User: An aspartate sits in a loop of my target, Blastopirellula molybdopterin synthase sulfur carrier subunit, with several antibody residues gathered around it. How does my Fv meet this site?

Target: MARNNPMQIIIPTSLRSSAEGNSDIDVDAASVAEALEKAFVQFPDLKHSLMDDAGMLRSHINLFVNDRNIRNLDGDATKLGAGDELLILGALAGG

Starting Fv: VH: DVQLQESGPSLVKPSQTLSLTCSVTGDSIEYGKWSWIRKFPGNRLEYMGYVRIFDMTYYNPSLKSRISITRDTSKNQYYLDLNSVTTEDTATYYCANLRPGYWGQGTLVTVSA VL: DIVLTQSPATLSVTPGNSVSLSCRASQSVRARLHWYQQKSHESPRLLIKAASHRMSGIPSRFSGSGSGTDFTLSINSVETEDFGMYFCQQSRSLNPTFGGGTKLEIK

Here is the predicted structure of the unmutated complex.
């Protein structure tokens, strides 16, 4: 049975070449971890841009669910619902 | 419990700047896309733009040279400035947050000589 | 911009009958299509988000379906409180756009 949690991942300009130029990705996901996994299946180069060799999010990458940093939520286990937005940002000073 | 309320003038002269305030209660404007949307006579809705975390903005290209959306998180308010208005800017202006679908009551602004 | 075309522009219905309202997008919005109701002298009220997700407090007689470019809002057994304007809105593109609306009125 297909899950009905369509949500959007927003790709910063600096990483769009790793997503074939797309500014955003639509996935059906119930958690940040699932959203990232599905994004990486579609765009493997995006995984290399966001994750280190140990499989951890690179330290300069910040993820926001509806503008809340996931570090202040449940990290990659943070739940997602239909219409939610996962915003990917690099260093905060650059926006 | 979230309420958005527009305030500002109901009549503005051509060539002036239209300035509106949205006051928000029940949620912090620090997070989310805090938007302005207007409804023209004849029921056409136009998305004008938003302000969000880190004061990042998006503006509808049709308004880009004339629009500014700003916020004051300490007052929990955000603002619209629309420069150089004409009679074609006559509309009901709404503040809104489309996720999850909050709208203010709307305020009619008439641009007339 | 993604153009949303709603049809019909006006729909006259006797209370108790069922209706369907159409929204067609000029290009795929996947499932990022939302339905609003706006009654006279009120602000828009979100009924359905993401094509088919009914908002809390919305009567079960309202349902949404579709994906891609063709979307439908269905109202089973229309009640007198349902008359008003209905708008679709897409959030797939950076510039959200709205349809021109369908006026639901008493026959």
């Amino acid at each position: 049975m297909a899950r009905n949690n369509p949500m959007q991942i927003i790709i910063p300009t600096s990483l769009r070449s790793s997503a074939e130029g797309n500014s955003d990705i639509d996935v059906d996901a119930a958690s940040v971890a699932e959203a990232l996994e599905k994004a990486f299946v579609q765009f493997p180069d995006l995984k290399h841009s966001l994750m280190d060799d140990a499989g951890m999010l690179r330290s300069h990458i910040n993820l926001f669910v509806n503008d809340r940093n996931i570090r202040n939520l449940d990290g990659d286990a943070t739940k997602l619902g239909a219409g939610d937005e996962l915003l990917i940002l690099g260093a905060l000073a650059g926006g | 419990d979230v309420q958005l309320q527009e305030s500002g003038p109901s009549l503005v002269k051509p060539s002036q700047t239209l300035s509106l305030t949205c006051s928000v209660t029940g949620d912090s404007i620090e997070y989310g896309k805090w938007s302005w949307i207007r409804k023209f006579p004849g029921n056409r809705l136009e998305y004008m733009g938003y302000v969000r975390i880190f004061d990042m903005t998006y503006y509808n290209p049709s308004l880009k040279s004339r629009i500014s959306i700003t916020r004051d998180t300490s007052k929990n308010q955000y603002y619209l400035d629309l420069n150089s208005v004409t009679t074609e800017d006559t509309a009901t202006y709404y503040c809104a947050n489309l996720r999850p679908g909050y709208w203010g009551q709307g305020t009619l602004v008439t641009v007339s000589a | 911009d993604i153009v949303l075309t709603q049809s019909p522009a006006t729909l006259s219905v006797t209370p108790g009958n069922s209706v369907s309202l159409s929204c067609r997008a000029s290009q795929s919005v996947r499932a990022r299509l939302h339905w609003y109701q706006q009654k006279s002298h009120e602000s828009p009220r979100l009924l359905i988000k993401a094509a088919s997700h009914r908002m809390s407090g919305i009567p079960s007689r309202f349902s949404g379906s579709g994906s891609g470019t063709d979307f439908t809002l269905s109202i089973n057994s229309v009640e007198t409180e349902d008359f008003g304007m209905y708008f679709c809105q897409q959030s797939r593109s950076l510039n959200p756009t709205f349809g021109g609306g369908t006026k639901l009125e008493i026959k």

Reply: Every structure and binding effect here is a computed prediction, not an experimental measurement. Numbering runs sequentially along each chain.

That aspartate, target Asp67, meets heavy-chain Tyr31, Gly32, Arg52 and Ile53. Heavy-chain Lys33 and Arg52 pair with target Glu85, while the light chain reaches the target's N-terminal stretch, Asp24, Asp26 and Ala82.

User: What does light-chain p.Met55Val do?

Reply: Predicted affinity is essentially unchanged, so the starting Fv remains the baseline. Neither side chain at this CDR-L2 position keeps contact with the target.

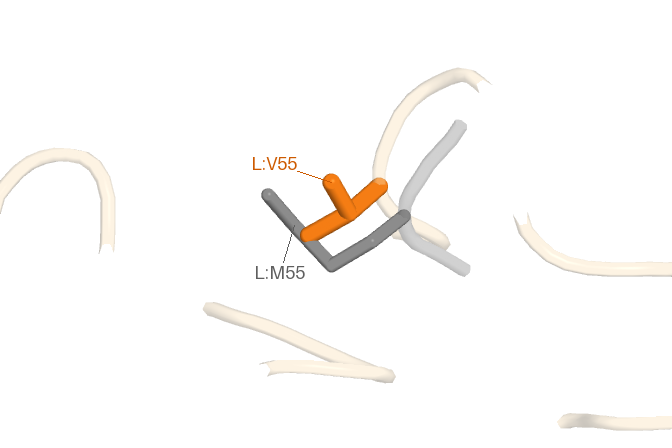
Light-chain p.Met55Val, with the old side chain gray and the new orange; target residues, blue in close-ups, are too distant to appear. The close-ups each come from a single predicted structure, whose polar contacts are dashed; the text goes by what most predictions agree on, which may be fewer bonds.

User: And light-chain p.Arg32Leu?

Reply: It is predicted to bind about as well, and arginine stays. Leucine in CDR-L1 still rests against target Gln8 but cannot make arginine's hydrogen bond to it. Light-chain Arg92 gains a backbone hydrogen bond to Gln8, which may compensate.

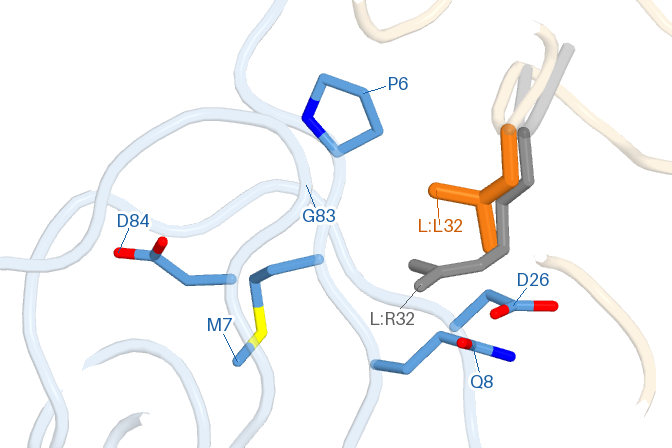
Light-chain p.Arg32Leu beside target Pro6, Met7, Gln8 and Asp26.

User: What about heavy-chain p.Glu30Gln, p.Arg52Leu and p.Arg99Asn together?

Reply: They bring a large predicted loss and are dropped. In the baseline, Arg52 forms salt bridges with target Asp67 and Glu85, Arg99 hydrogen-bonds to the backbone of target Gly83, and Glu30 has no lasting contact. The candidate cannot be placed reliably, so its contacts are unknown. Removing positive charge beside an acidic patch is a plausible cause, but no substitution is isolated.

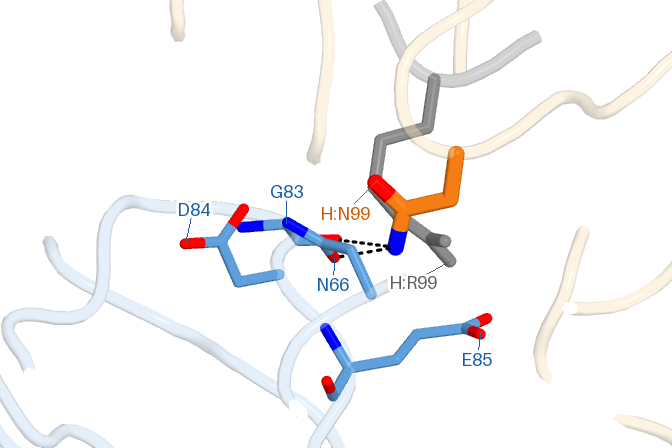
Heavy-chain p.Arg99Asn near target Asn66, Gly83, Asp84 and Glu85.

User: Light-chain p.Ser91Asn?

Reply: Predicted binding holds level, and the baseline stands. Either small polar residue in CDR-L3 only grazes target Gln8.

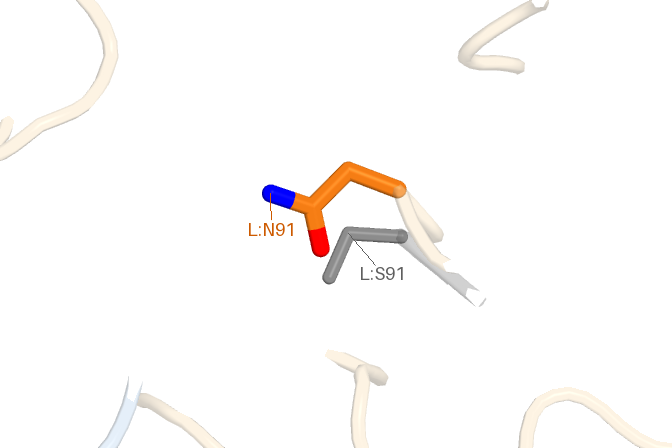
Light-chain p.Ser91Asn, with no target residue near enough to draw.

User: How does heavy-chain p.Phe54Trp fare?

Reply: Predicted affinity is lower, so phenylalanine stays. This CDR-H2 ring lies on hydrophobic target Phe64 and Leu89. Tryptophan keeps those contacts and reaches Leu92, but heavy-chain Ile53 loses its backbone hydrogen bond to target Asp67. The bulkier ring may shift the loop.

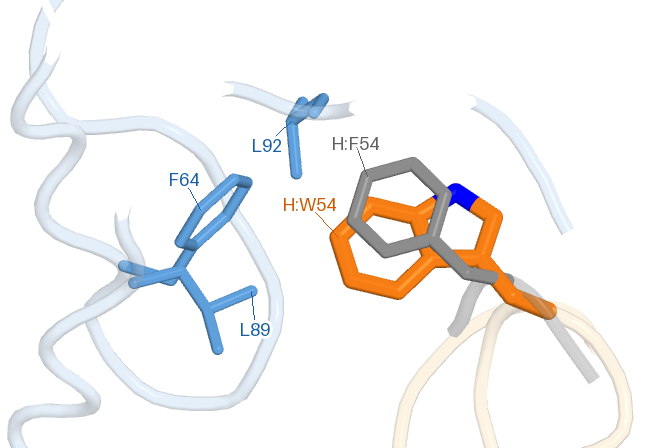
Heavy-chain p.Phe54Trp with target Phe64, Leu89 and Leu92.

User: And heavy-chain p.Gly32Asp?

Reply: This is a predicted gain and becomes the baseline. The CDR-H1 residue keeps its backbone hydrogen bond to target Asp67 and adds a backbone-to-backbone bond with Asn66. Heavy-chain Arg99 now lies against target Asn66 and Gly83 and forms a salt bridge with Asp84. Meanwhile, heavy-chain Ile53 loses its bond to Asp67, and Phe54 its hydrophobic packing. Since aspartate bonds through its backbone here, the benefit may come from restraining a flexible glycine position.

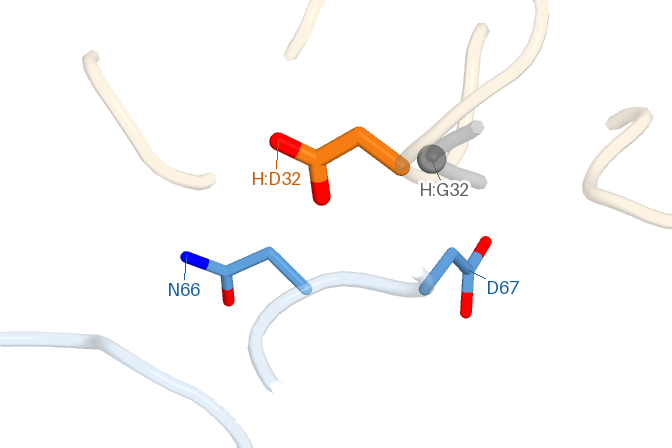
Heavy-chain p.Gly32Asp beside target Asn66 and Asp67.

User: What happens with light-chain p.Arg30Phe, p.Leu94Glu and p.Asn95Pro?

Reply: The candidate is predicted to bind more tightly, and all three carry forward. Phe30 trades arginine's salt bridges with target Asp24 and Asp26 for packing against Asp26, while positions 94 and 95 make no steady contact before or after. Light-chain Ala31 meets target Pro6, heavy-chain Ile53 recovers its bond to Asp67, and heavy-chain Phe54 returns to Phe64. Salt bridges from heavy-chain Arg99 to target Asp84 and light-chain Arg32 to target Asp24 disappear. Closer fit may outweigh the lost charge pairs, though the credit belongs to the set.

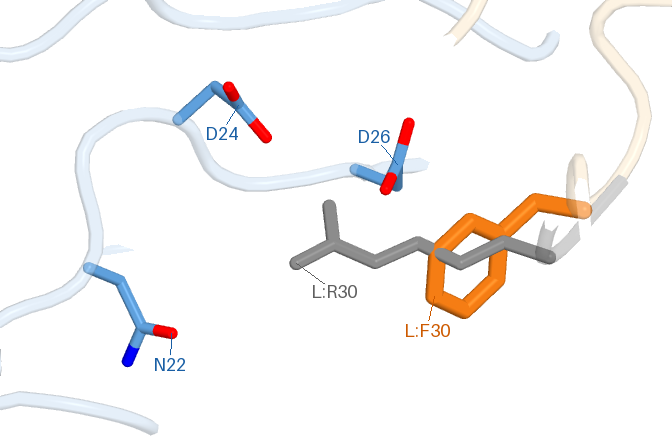
Light-chain p.Arg30Phe near target Asn22, Asp24 and Asp26.

User: And heavy-chain p.Phe54Leu and p.Arg99Lys with light-chain p.Arg92Met?

Reply: Predicted affinity is far lower, and none is kept. Leu54 only skims target Phe64 and Leu89, where the ring sits snugly. Neutral Met92 gives up arginine's salt bridges with target Asp24 and Asp26, and Lys99 replaces packing against target Asn66 with a hydrogen bond. Other contacts rearrange, with heavy-chain Met56 reaching target Leu89 and light-chain Arg32 leaving target Met7. The missing ring and salt bridges are both plausible causes.

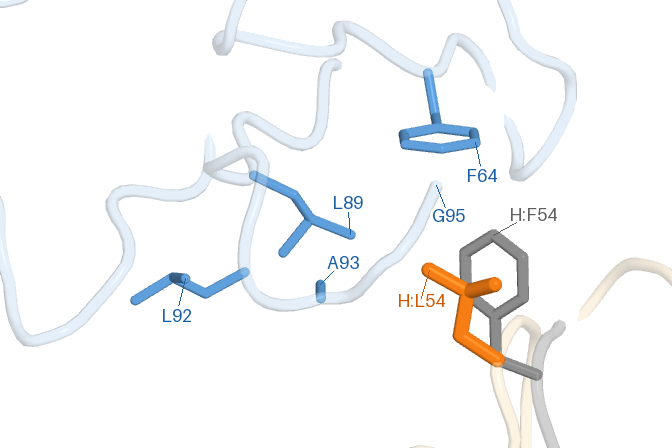
Heavy-chain p.Phe54Leu with target Phe64, Leu89 and Leu92.

User: What does light-chain p.Arg32His do?

Reply: Predicted affinity is higher, making this the baseline. Arginine lies along target Met7 and Gln8, bonding to the Met7 backbone and pairing with Asp26. Histidine extends the packing to Pro6 and hydrogen-bonds to Asp26. A compact ring that both packs and bonds seems to suit this spot; leucine, which made no difference on an earlier baseline, offers only packing.

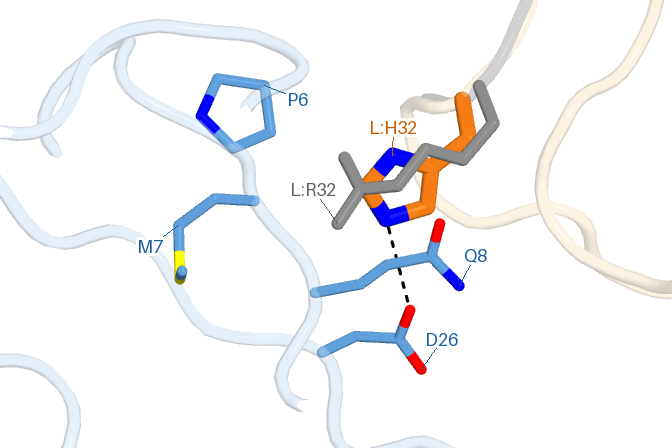
Light-chain p.Arg32His among target Pro6, Met7, Gln8 and Asp26.

User: How about heavy-chain p.Tyr31Phe and p.Ile53Thr with light-chain p.Ala50Thr?

Reply: This candidate is predicted to bind more weakly and is set aside. Phe31 rests on target Asp67 and Arg68 as tyrosine does. Thr50 presses against target Pro6 and Ala82, which alanine merely brushes. Thr53 holds on to target Asp67 but loses isoleucine's contact with Phe64. That lost hydrophobic contact is a likely contributor, although this candidate does not isolate it.

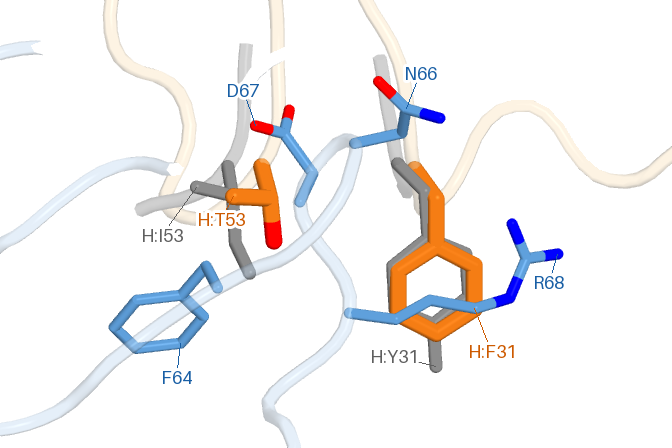
Heavy-chain p.Tyr31Phe and p.Ile53Thr with target Phe64, Asn66, Asp67 and Arg68.

User: Light-chain p.Met55Ala?

Reply: There is no clear predicted change, so methionine stays. Neither residue engages the target, although light-chain Lys49 loses its hydrogen bond to the backbone of target Ala82.

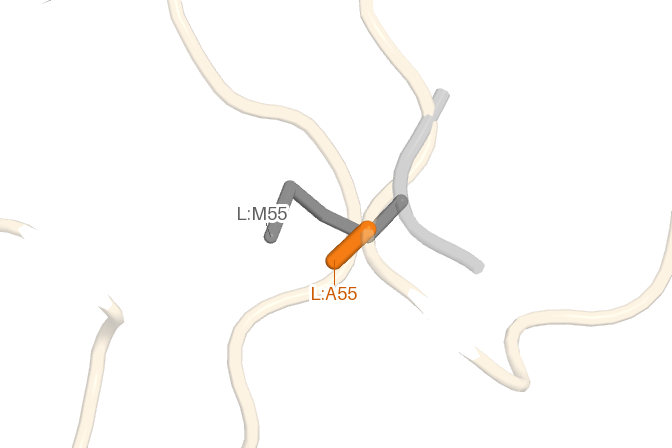
Light-chain p.Met55Ala, with no target residue within drawing range.

User: Heavy-chain p.Ile29Val?

Reply: Predicted affinity is similar, and the baseline is retained. Trimming this CDR-H1 side chain neither makes nor breaks a stable target contact.

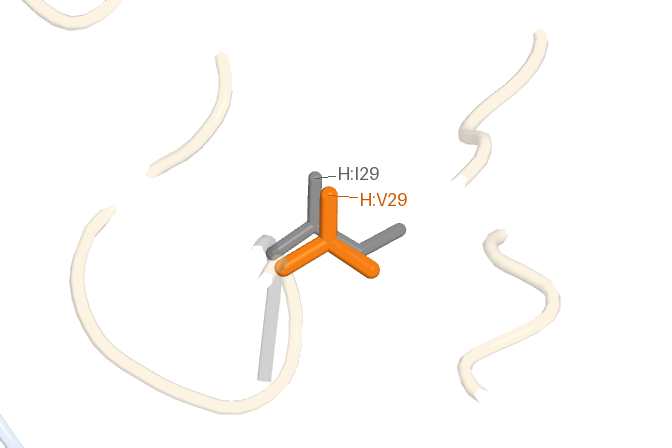
Heavy-chain p.Ile29Val, with no target residue close enough to show.

User: And heavy-chain p.Pro100Ala?

Reply: The predicted effect is neutral, and proline remains. Neither CDR-H3 residue holds the target directly. Heavy-chain Arg99 gains a salt bridge with target Asp84 while light-chain Lys49 loses its bond to target Ala82, changes that may offset each other.

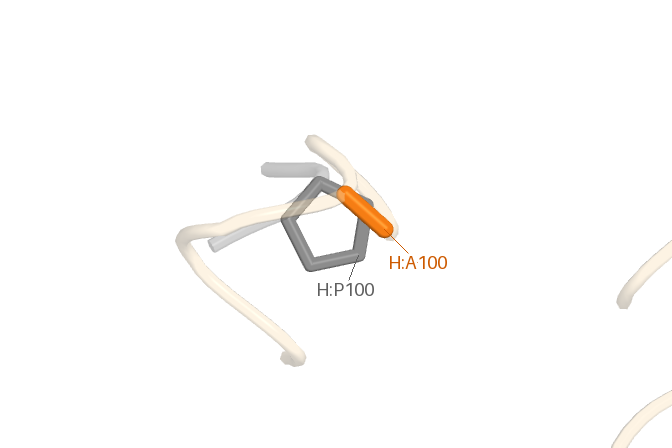
Heavy-chain p.Pro100Ala, with the target too distant to be drawn.

User: What about heavy-chain p.Phe54Val?

Reply: It gives a predicted loss and is not adopted. Valine loses the ring's contacts with target Phe64 and Leu89, and neighboring heavy-chain Ile53 also leaves Phe64. It appears too short for this patch, and new contacts elsewhere, including heavy-chain Arg99 with target Asp84, do not make up the difference.

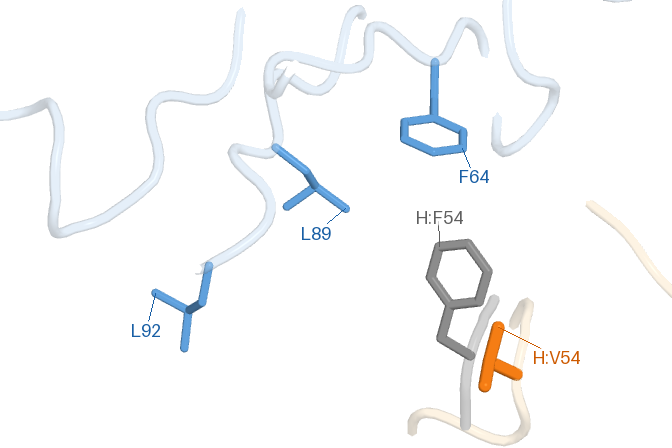
Heavy-chain p.Phe54Val with target Phe64, Leu89 and Leu92.

User: Heavy-chain p.Tyr31Ile?

Reply: The candidate is predicted to bind comparably, so tyrosine stays. Isoleucine covers the same target residues, Asp67 and Arg68, suggesting that neither the ring nor its hydroxyl is essential.

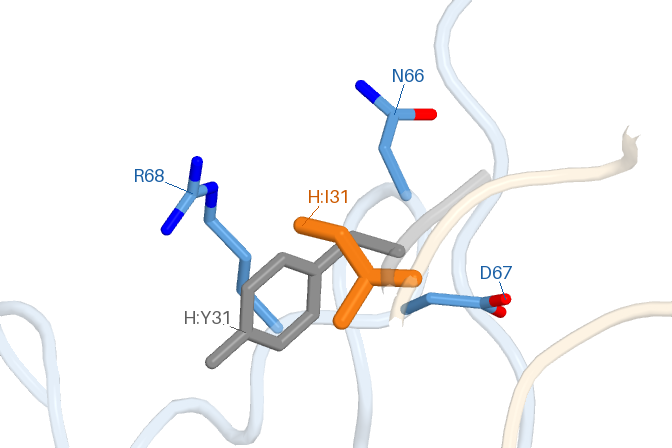
Heavy-chain p.Tyr31Ile beside target Asn66, Asp67 and Arg68.

User: And heavy-chain p.Ile53Asn?

Reply: It is predicted to bind far more weakly and is discarded. Asparagine adds a hydrogen bond to the backbone of target Asp67 but abandons Phe64. Heavy-chain Phe54 also comes away from target Phe64 and Leu89, and light-chain His53 loses its bond to the backbone of target Asn4. Isoleucine probably supports a hydrophobic cluster that extra polar bonding cannot replace, consistent with the threonine candidate.

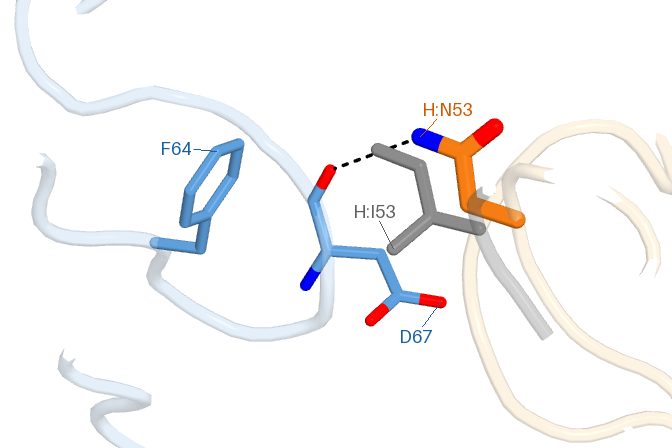
Heavy-chain p.Ile53Asn near target Phe64 and Asp67.

User: Which design comes out best, and what does this target want?

Reply: The best carries heavy-chain p.Gly32Asp and light-chain p.Arg30Phe, p.Arg32His, p.Leu94Glu and p.Asn95Pro. It shows a large predicted gain over the start, with a confidently modelled interface.

Final Fv: VH: DVQLQESGPSLVKPSQTLSLTCSVTGDSIEYDKWSWIRKFPGNRLEYMGYVRIFDMTYYNPSLKSRISITRDTSKNQYYLDLNSVTTEDTATYYCANLRPGYWGQGTLVTVSA VL: DIVLTQSPATLSVTPGNSVSLSCRASQSVFAHLHWYQQKSHESPRLLIKAASHRMSGIPSRFSGSGSGTDFTLSINSVETEDFGMYFCQQSRSEPPTFGGGTKLEIK

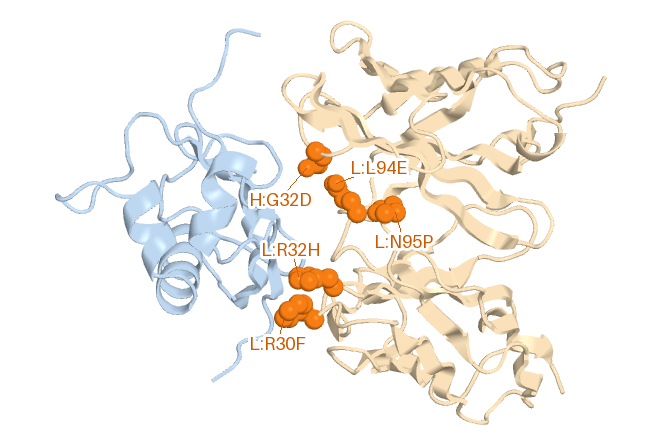
The whole final complex, with the target pale blue, the binder pale orange and side chains that differ from the start as orange spheres.

On the heavy chain, the predictions favor hydrophobic Ile53 and aromatic Phe54 over target Phe64 and Leu89, and aspartate over glycine at position 32, beside the Asp67 loop. Position 31 accepts tyrosine or isoleucine. On the light chain, they favor compact, polar His32 between the target's Pro6 to Gln8 stretch and Asp26, with Phe30, Glu94 and Pro95 supported only as a group.

They also favor keeping positive charge opposite the target's acids: heavy-chain Arg52 at Asp67 and Glu85, and light-chain Arg92 at Asp24 and Asp26, though that evidence comes from combined substitutions. Single substitutions with little or no target contact offer no predicted benefit. The clearest things to avoid are a polar residue at heavy-chain 53 and a smaller or bulkier replacement for heavy-chain Phe54.